Tuning a minibinder against a Bacillus SHOCT domain-containing protein

The target, a SHOCT domain-containing protein from Bacillus: MAFLFTNEEVYNSAFGKKRRASGAFRKTYYAAQPLLGKKNQVIMEAIFGVLNDKKFGTQGLLIATKENLYHIADKAGAHRIISWSYNEITSITILKETFTGFQIDLKTHKEEFLIKGIQEGDHDKFVNYVRKEIQTAQKNNDPSPAQSTHQHLSDFDMIASEIRKYAELKEEGLLTEEEFTAKKKQLLKL

The starting design, a 65-residue minibinder: MKDILDMNDEELAKVMKEFIREDPQFADYAKMLLSRYRKSKDPDLREALKNNMSGLYEYYLRRQQ

Predicted complex (target, then binder):
């Protein structure tokens, strides 16, 4: 089974098997759902650990989707989200196991990040998936992060893209004609 | 109650459509997950989408208490 979290259980490397997920994992996992939903992202793999940045470590979920890598933390009711495109990641490596869990080194063109204390989530499957997505991004021959066809699109083209998404939902029976019309009016400010 | 992971595509669509009606906060996300699941032929993506729908539905059930 590729899914990371079912029946409130997740693989735990300290036990070498699936176990009931910690309260912190569950709280963070559920908090991540609406945030990923707003971005139309699907969790492919995830692990729970402390992301070290320049000043502080922040515990959260490192989530791999087909488009991006995210670190999502739920700290005192505030959500922190950090994202990387697979184009900017140069490598991801499992480091040695410690008393607190596994460590992962994440390198980008500009920076290096350490994720520590990983017990919850299958770190091997996670790293293998992210490496696959890095390879895919390199093959797409994207010319530059600064260059994007989206930078040449008007606000009208963005709105049209959103309307197409809702039209597809209507055709699938997931949105009524009335709901679609209301959403279209909202997006067009009518 | 049948586990979402054991459901066939018709059963899953029925459960998710009821969830979409009952929880407007996550309706757009649930619709996206179900739509992509119905369209995808990639078995890994289908499994991930089904697991994501299961997690969202478990979240919904917990809120009903």
């Amino acid at each position: 089974m590729a899914f990371l979290f079912t029946n409130e259980e997740v693989y735990n490397s300290a036990f070498g098997k699936k176990r009931r997920a910690s309260g912190a994992f569950r709280k963070t996992y559920y908090a991540a759902q609406p945030l990923l939903g707003k971005k139309n992202q699907v969790i492919m793999e995830a692990i729970f650990g402390v992301l070290n940045d320049k000043k502080f470590g922040t515990q959260g979920l490192l989530i791999a989707t087909k488009e991006n890598l995210y670190h999502i933390a739920d700290k005192a009711g505030a959500h922190r989200i950090i994202s990387w495109s697979y184009n900017e990641i140069t490598s991801i490596t499992i480091l040695k196991e410690t008393f607190t869990g596994f460590q992962i080194d994440l390198k980008t063109h500009k920076e290096e990040f350490l994720i520590k204390g990983i017990q919850e989530g299958d770190h091997d499957k996670f790293v293998n998936y992210v490496r696959k997505e890095i390879q895919t991004a390199q093959k797409n021959n994207d010319p530059s992060p600064a260059q994007s066809t989206h930078q040449h699109l008007s606000d009208f083209d963005m709105i049209a893209s959103e309307i197409r998404k809702y039209a597809e939902l209507k055709e699938e029976g997931l949105l009524t004609e009335e709901e679609f019309t209301a959403k279209k009016k909202q997006l067009l400010k009518l | 109650m049948k586990d979402i992971l054991d459901m066939n595509d018709e059963e899953l669509a029925k459960v998710m459509k009821e969830f979409i009606r009952e929880d407007p906060q996550f309706a757009d996300y649930a619709k996206m997950l179900l739509s992509r699941y119905r369209k995808s032929k990639d078995p890994d993506l289908r499994e991930a989408l089904k697991n994501n729908m299961s997690g969202l539905y478990e979240y919904y059930l917990r809120r009903q208490q």

The binder's second and third helices lie across the target's Tyr30 to Met44 stretch, and the second also meets an acidic, leucine-bearing patch from Glu168 to Leu175. All structures and binding outcomes here come from computation, not measurement. Each round makes substitutions in the current lead, initially the starting design, and is compared with it.

1. What does Lys39→Gln/Leu45→Phe do? Lys39 forms salt bridges with the target's Glu168 and Glu172, while Leu45 rests on its Met44 and Lys66. The pair ranks higher and becomes the current lead. The binder repositions, with Gln39 against the target's Glu162 and Lys165 and Phe45 also reaching its Val42. The ring may cover that greasy surface better, though either substitution could be responsible.

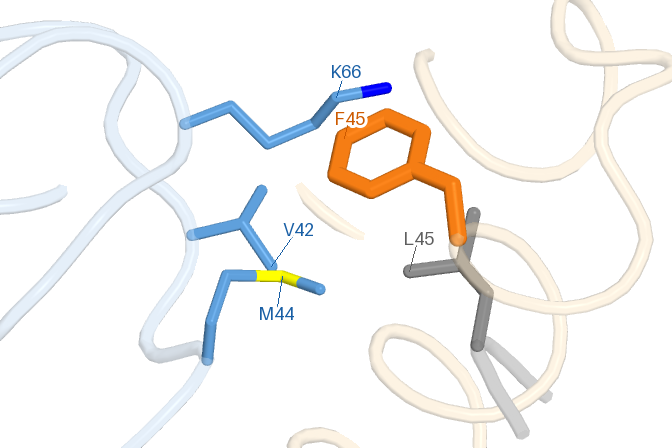
Leu45→Phe beside the target's Val42, Met44 and Lys66, with the old side chain gray, the new one orange and target residues blue. Only one of the repeated predictions is pictured each time, with dashes for its possible hydrogen bonds; the text counts only contacts that most of the models share.

2. How does Asp42→Phe/Arg62→Lys fare? Asp42 pairs with the target's Lys66, and Arg62 touches its Asn7 and Glu8, close to the like-charged Arg20. The calculation disfavors this variant. In a shifted arrangement, Lys62 meets the target's Tyr30 and Phe42 finds no lasting partner. Trading a salt bridge for an unused ring may be the cost.

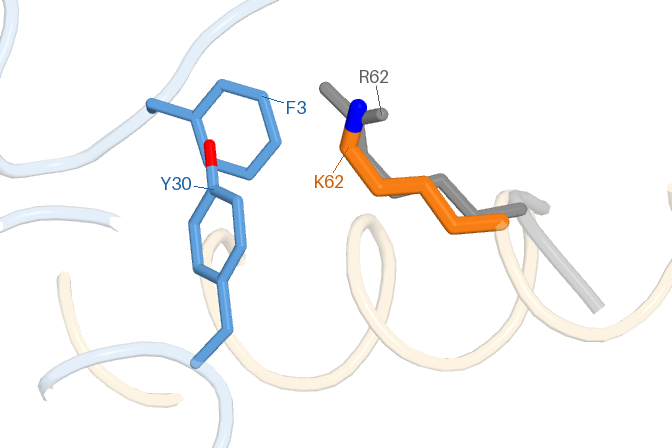
Arg62→Lys near the target's Phe3 and Tyr30, with the old binder overlaid on the new pose.

3. What about Leu33→Glu/Gln39→His? Leu33 sits against the target's Val42, and Gln39 against its Glu162 and Lys165. The result ranks far lower. The binder cannot be placed reliably, so there are no new contacts to read. A charge beside nonpolar Val42 is a plausible problem, but histidine may contribute.

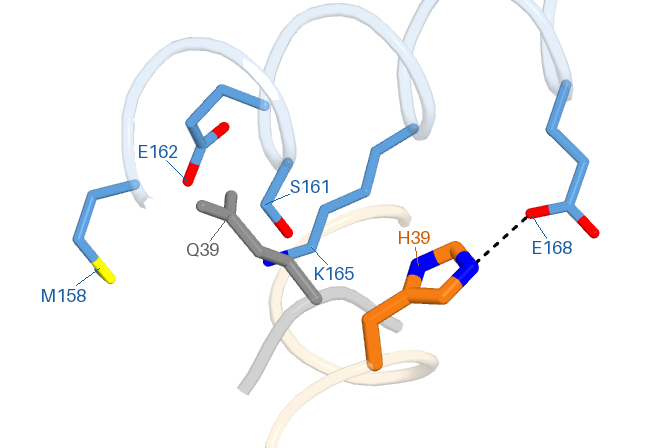
Gln39→His with the target's Glu162, Lys165 and Glu168.

4. Does Phe45→Met/Glu47→Ala change things? Phe45 covers the target's Val42, Met44 and Lys66, whereas Glu47 only grazes its Met1. This is a poorer predicted binder. Met45 keeps the target's Met44 and Lys66 but lets go of Val42, and Ala47 has no consistent contact. Thinner coverage could matter, although the effects are not separated.

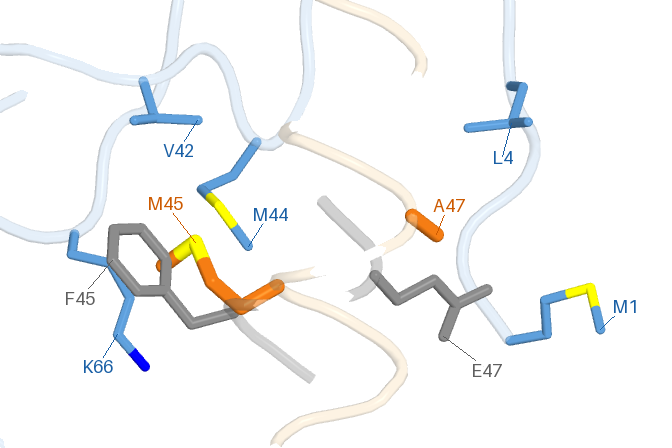
Phe45→Met/Glu47→Ala with the target's Met1, Val42, Met44 and Lys66.

5. What happens with Arg36→Met? Arg36 hydrogen-bonds to the backbone of the target's Asn40 and forms a salt bridge with its Glu162. The substitution is predicted to impair binding. The binder moves, and Met36 just brushes the target's Val42. Methionine can replace neither polar interaction, which probably explains the drop.

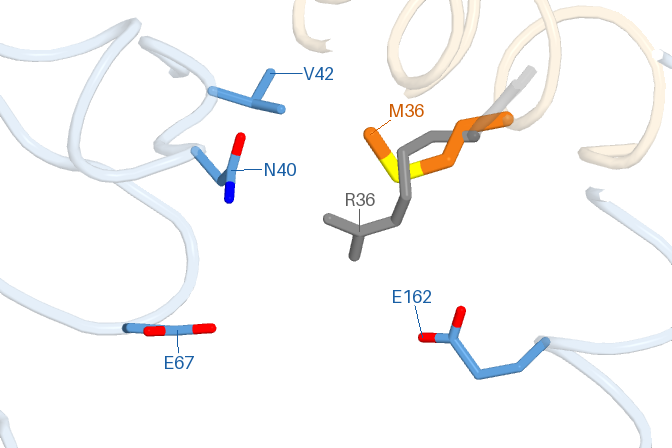
Arg36→Met among the target's Asn40, Val42 and Glu162.

6. What does Tyr29→Phe bring? The binder's Tyr29 lies against the target's Gln33, Leu36 and Gly37. The ranking is essentially unchanged, and the lead keeps tyrosine. Phe29 still meets Gln33 and Gly37, suggesting that the hydroxyl adds little here.

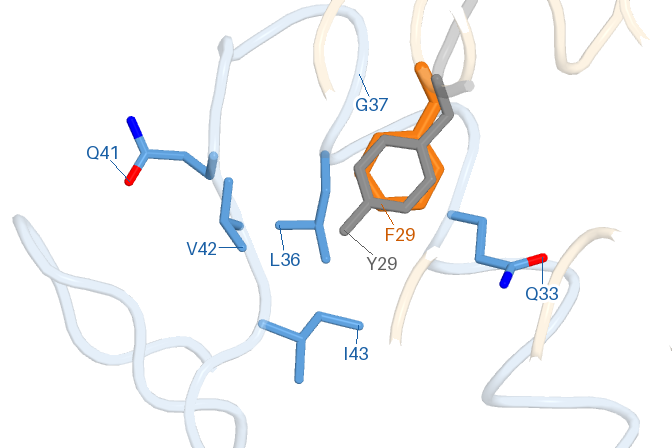
Tyr29→Phe beside the target's Gln33, Leu36 and Gly37.

7. Where does Phe45→Leu/Ser54→Gly land? Phe45 spans the target's Val42, Met44 and Lys66, and Ser54 skims its Thr6. The pair ranks lower. The binder shifts, Leu45 misses Val42, and Gly54 loses its light contact. The smaller side chain at 45 may be responsible, but glycine could also loosen the third helix.

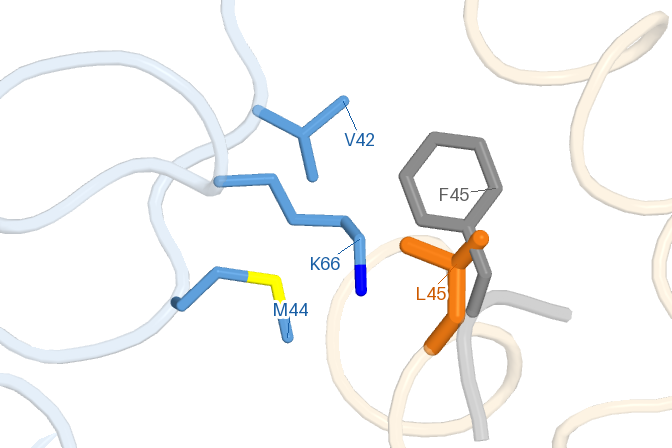
Phe45→Leu with the target's Val42, Met44 and Lys66.

8. How is Lys31→Ile received? Lys31 leans on the target's Leu174 and Leu175, hydrogen-bonds to the Leu174 backbone and pairs with Glu179. The calculation disfavors it. With the binder repositioned, Ile31 touches the target's Tyr166 and Leu169 instead. Lysine probably suits this spot because it combines a greasy stem with a charged tip, which isoleucine lacks.

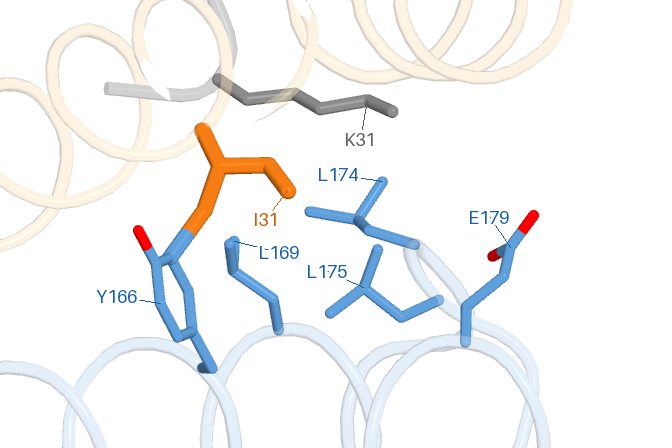
Lys31→Ile among the target's Tyr166, Leu169, Leu174, Leu175 and Glu179.

9. What follows from Asp44→Gly/Arg62→Tyr? Asp44 has no regular target partner, and Arg62 lies by the target's Asn7, Glu8 and positively charged Arg20. The variant ranks far higher and takes over as the current lead. Tyr62 settles against the target's Tyr30, Gly44 stays clear, and the binder's Asn51 gains a hydrogen bond to the target's Phe3 backbone. Lysine also reached Tyr30 in round 2, so ring-to-ring contact or relief of charge repulsion may be what counts. An indirect contribution from Gly44 remains possible.

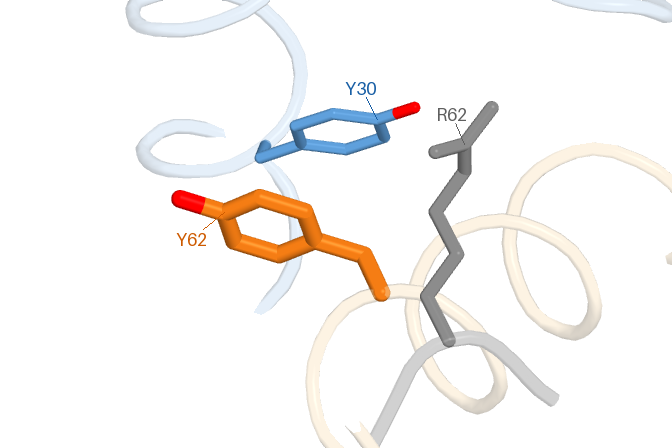
Arg62→Tyr beside the target's Tyr30, with the old binder overlaid on the new pose.

10. What is the effect of Asn51→Ser? Besides bonding to the target's Phe3 backbone, Asn51 contacts its Leu4. The serine version is a poorer predicted binder. Ser51 only skims the target's Phe3, Leu4 and Tyr29, perhaps because it is too short to keep the hydrogen bond.

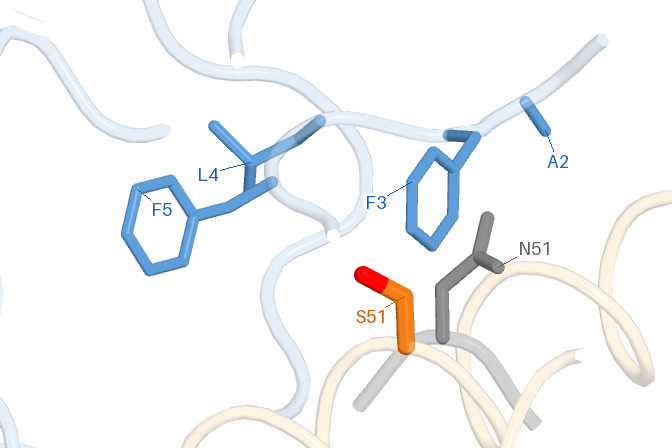
Asn51→Ser near the target's Phe3 and Leu4.

11. How does Lys31→Met/Phe45→Ile compare? Lys31 now touches the target's Leu169 and Leu174, bonding to the latter's backbone, while Phe45 covers its Val42, Met44 and Lys66. The pair is predicted to impair binding greatly. The binder shifts, leaving Met31 on the target's Leu175 and Ile45 scarcely reaching its Met44. Losing the lysine's hydrogen bond fits round 8, and reduced coverage at 45 may compound it.

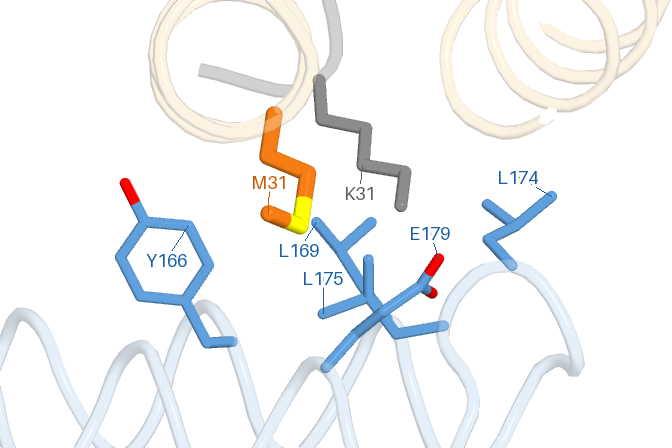
Lys31→Met with the target's Leu169, Leu174, Leu175 and Glu179.

12. What comes of Phe26→Ser? Phe26 rests against the target's Gln33 and Pro34. The calculation favors the substitution, making this the current lead. Ser26 has no persistent contact, and several others near the target's N-terminus disappear, including the hydrogen bond from the binder's Asn51. The contacts do not explain the gain.

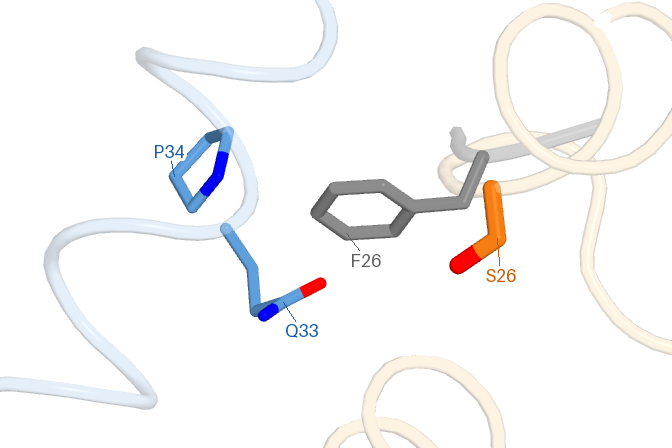
Phe26→Ser beside the target's Gln33 and Pro34.

13. What does Arg21→Ala/Phe45→Leu yield? Arg21 lightly touches the target's Glu172, Gly173 and Leu174, and Phe45 still spans its Val42, Met44 and Lys66. The variant ranks about level, so the lead stands. Ala21 is out of contact, Leu45 keeps only the target's Met44, and the binder's Asn51 regains its hydrogen bond. Phenylalanine thus seems dispensable in this setting, unless other changes offset its loss.

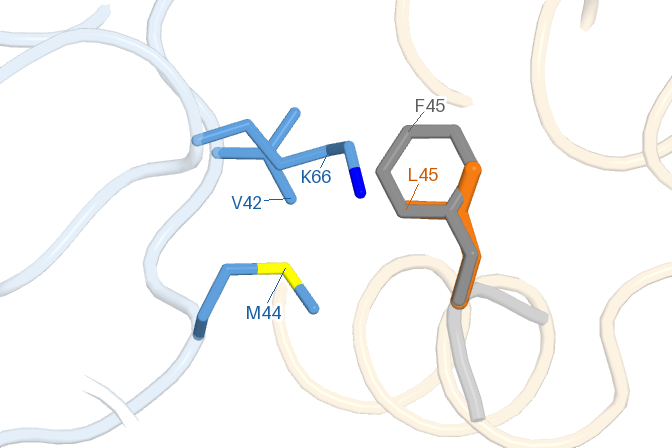
Phe45→Leu near the target's Val42, Met44 and Lys66.

14. And Ile20→Leu/Leu56→Gln? Ile20 grazes the target's Leu174, and Leu56 its Tyr29 and Gln33. This is a far poorer predicted binder. Gln56 hydrogen-bonds to the target's Gln33, but Leu20 loses touch, the binder moves, and its Lys17 gives up a salt bridge with the target's Glu172. Both original residues may support the binder's own fold, which would explain a large effect from such light contacts.

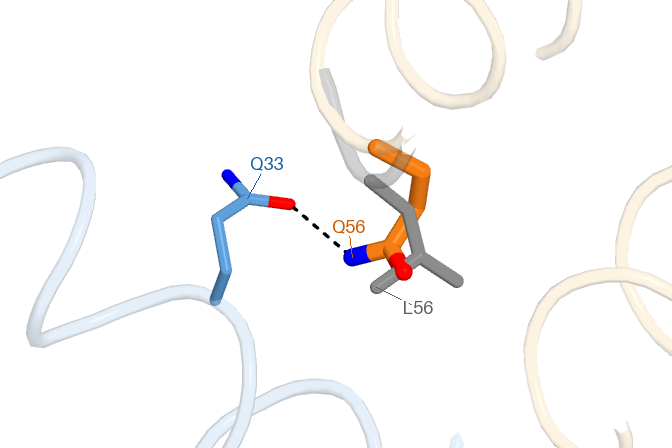
Leu56→Gln beside the target's Gln33.

15. How does Asp3→Tyr/Ser35→Trp turn out? Asp3 has no fixed target partner, and Ser35 touches the target's Lys165. Predicted binding is about the same, and neither substitution is kept. In an altered placement, Tyr3 meets the target's Phe5 and Thr6, while Trp35 lies on its Lys165 and Leu169 and hydrogen-bonds to Glu168 and the Lys165 backbone. There appears to be room for bulk, but the added contacts bring no net gain.

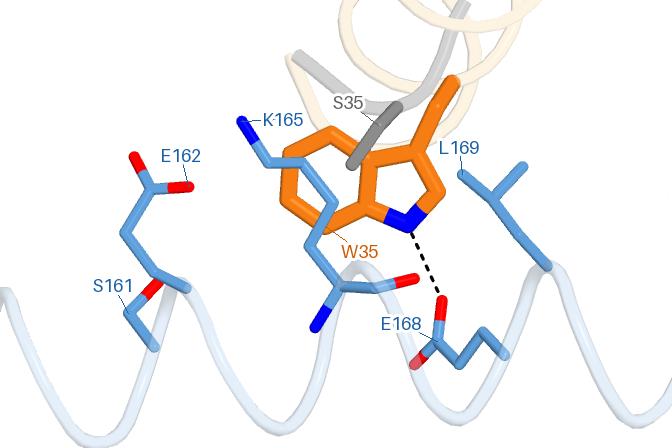
Ser35→Trp among the target's Lys165, Glu168 and Leu169.

16. What results from Asn52→Val/Glu58→Asn? Asn52 sits on the target's Val42 and Ile43 and hydrogen-bonds to the Ile43 backbone, while Glu58 brushes its Tyr30. The calculation strongly disfavors the pair. Val52 retains only nonpolar contact with Ile43, and Asn58 skims the target's Glu9 and Tyr30. The lost backbone bond is the likeliest cause, though it is not tested alone.

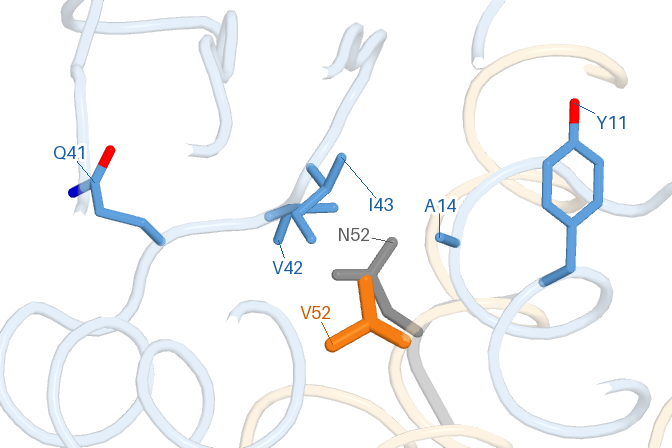
Asn52→Val with the target's Gln41, Val42 and Ile43.

17. What does Leu56→Thr do? Leu56 makes glancing contact with the target's Tyr29 and Gln33. The variant ranks lower and is not adopted. Thr56 only brushes Gln33. Together with round 14, this suggests that position 56 prefers a sizable nonpolar side chain, possibly to support the binder's core.

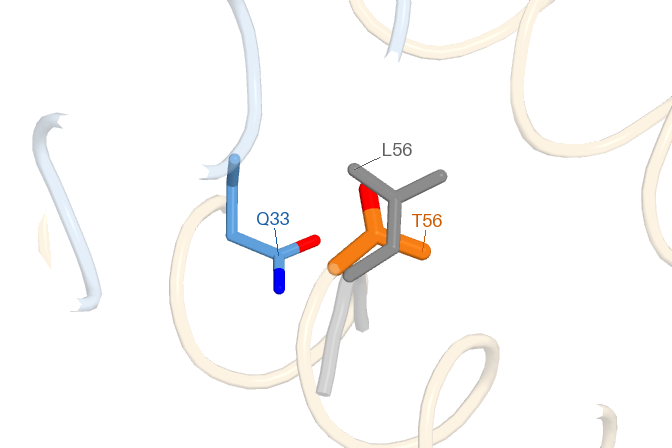
Leu56→Thr beside the target's Gln33.

The best design overall comes from round 12 and carries Phe26→Ser/Lys39→Gln/Asp44→Gly/Leu45→Phe/Arg62→Tyr. It ranks far higher than the start, with a confidently predicted interface.

Its sequence: MKDILDMNDEELAKVMKEFIREDPQSADYAKMLLSRYRQSKDPGFREALKNNMSGLYEYYLYRQQ

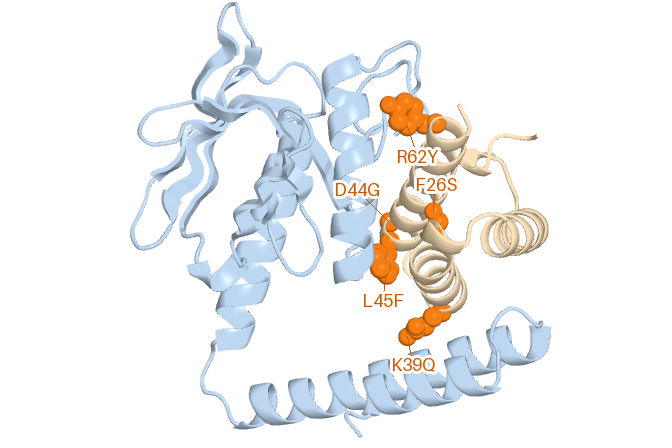
The final complex, with the target pale blue, the binder pale orange and side chains that differ from the start as orange spheres.

What does this target want? The predictions favor nonpolar coverage of its Val42 and Met44, supplied by the binder's Met32, Phe45, Ala48 and Leu49. Phenylalanine covers the most among the residues tried at 45, although leucine is tolerated in one pairing. Aromatic rings suit the target's Tyr30 to Gly37 stretch: Tyr59 and Tyr62 meet its Tyr30, and either tyrosine or phenylalanine serves at binder position 29.

The calculation also favors well-placed polar groups. The binder's Lys31 reaches the target's Leu174 backbone and Glu179, Arg36 pairs with its Glu162, and Asn52 bonds to its Ile43 backbone. Lys17 and Arg38 both pair with the target's Glu172. Away from those anchors, the binder is predicted to do better with serine than phenylalanine at 26, and with asparagine than serine at 51.

The predictions argue against nonpolar replacements at binder positions 31 and 36 and polar ones at 56. Paired substitutions also cast doubt on valine at 52 and glutamate at 33. Extra contacts alone are no guarantee of better predicted binding.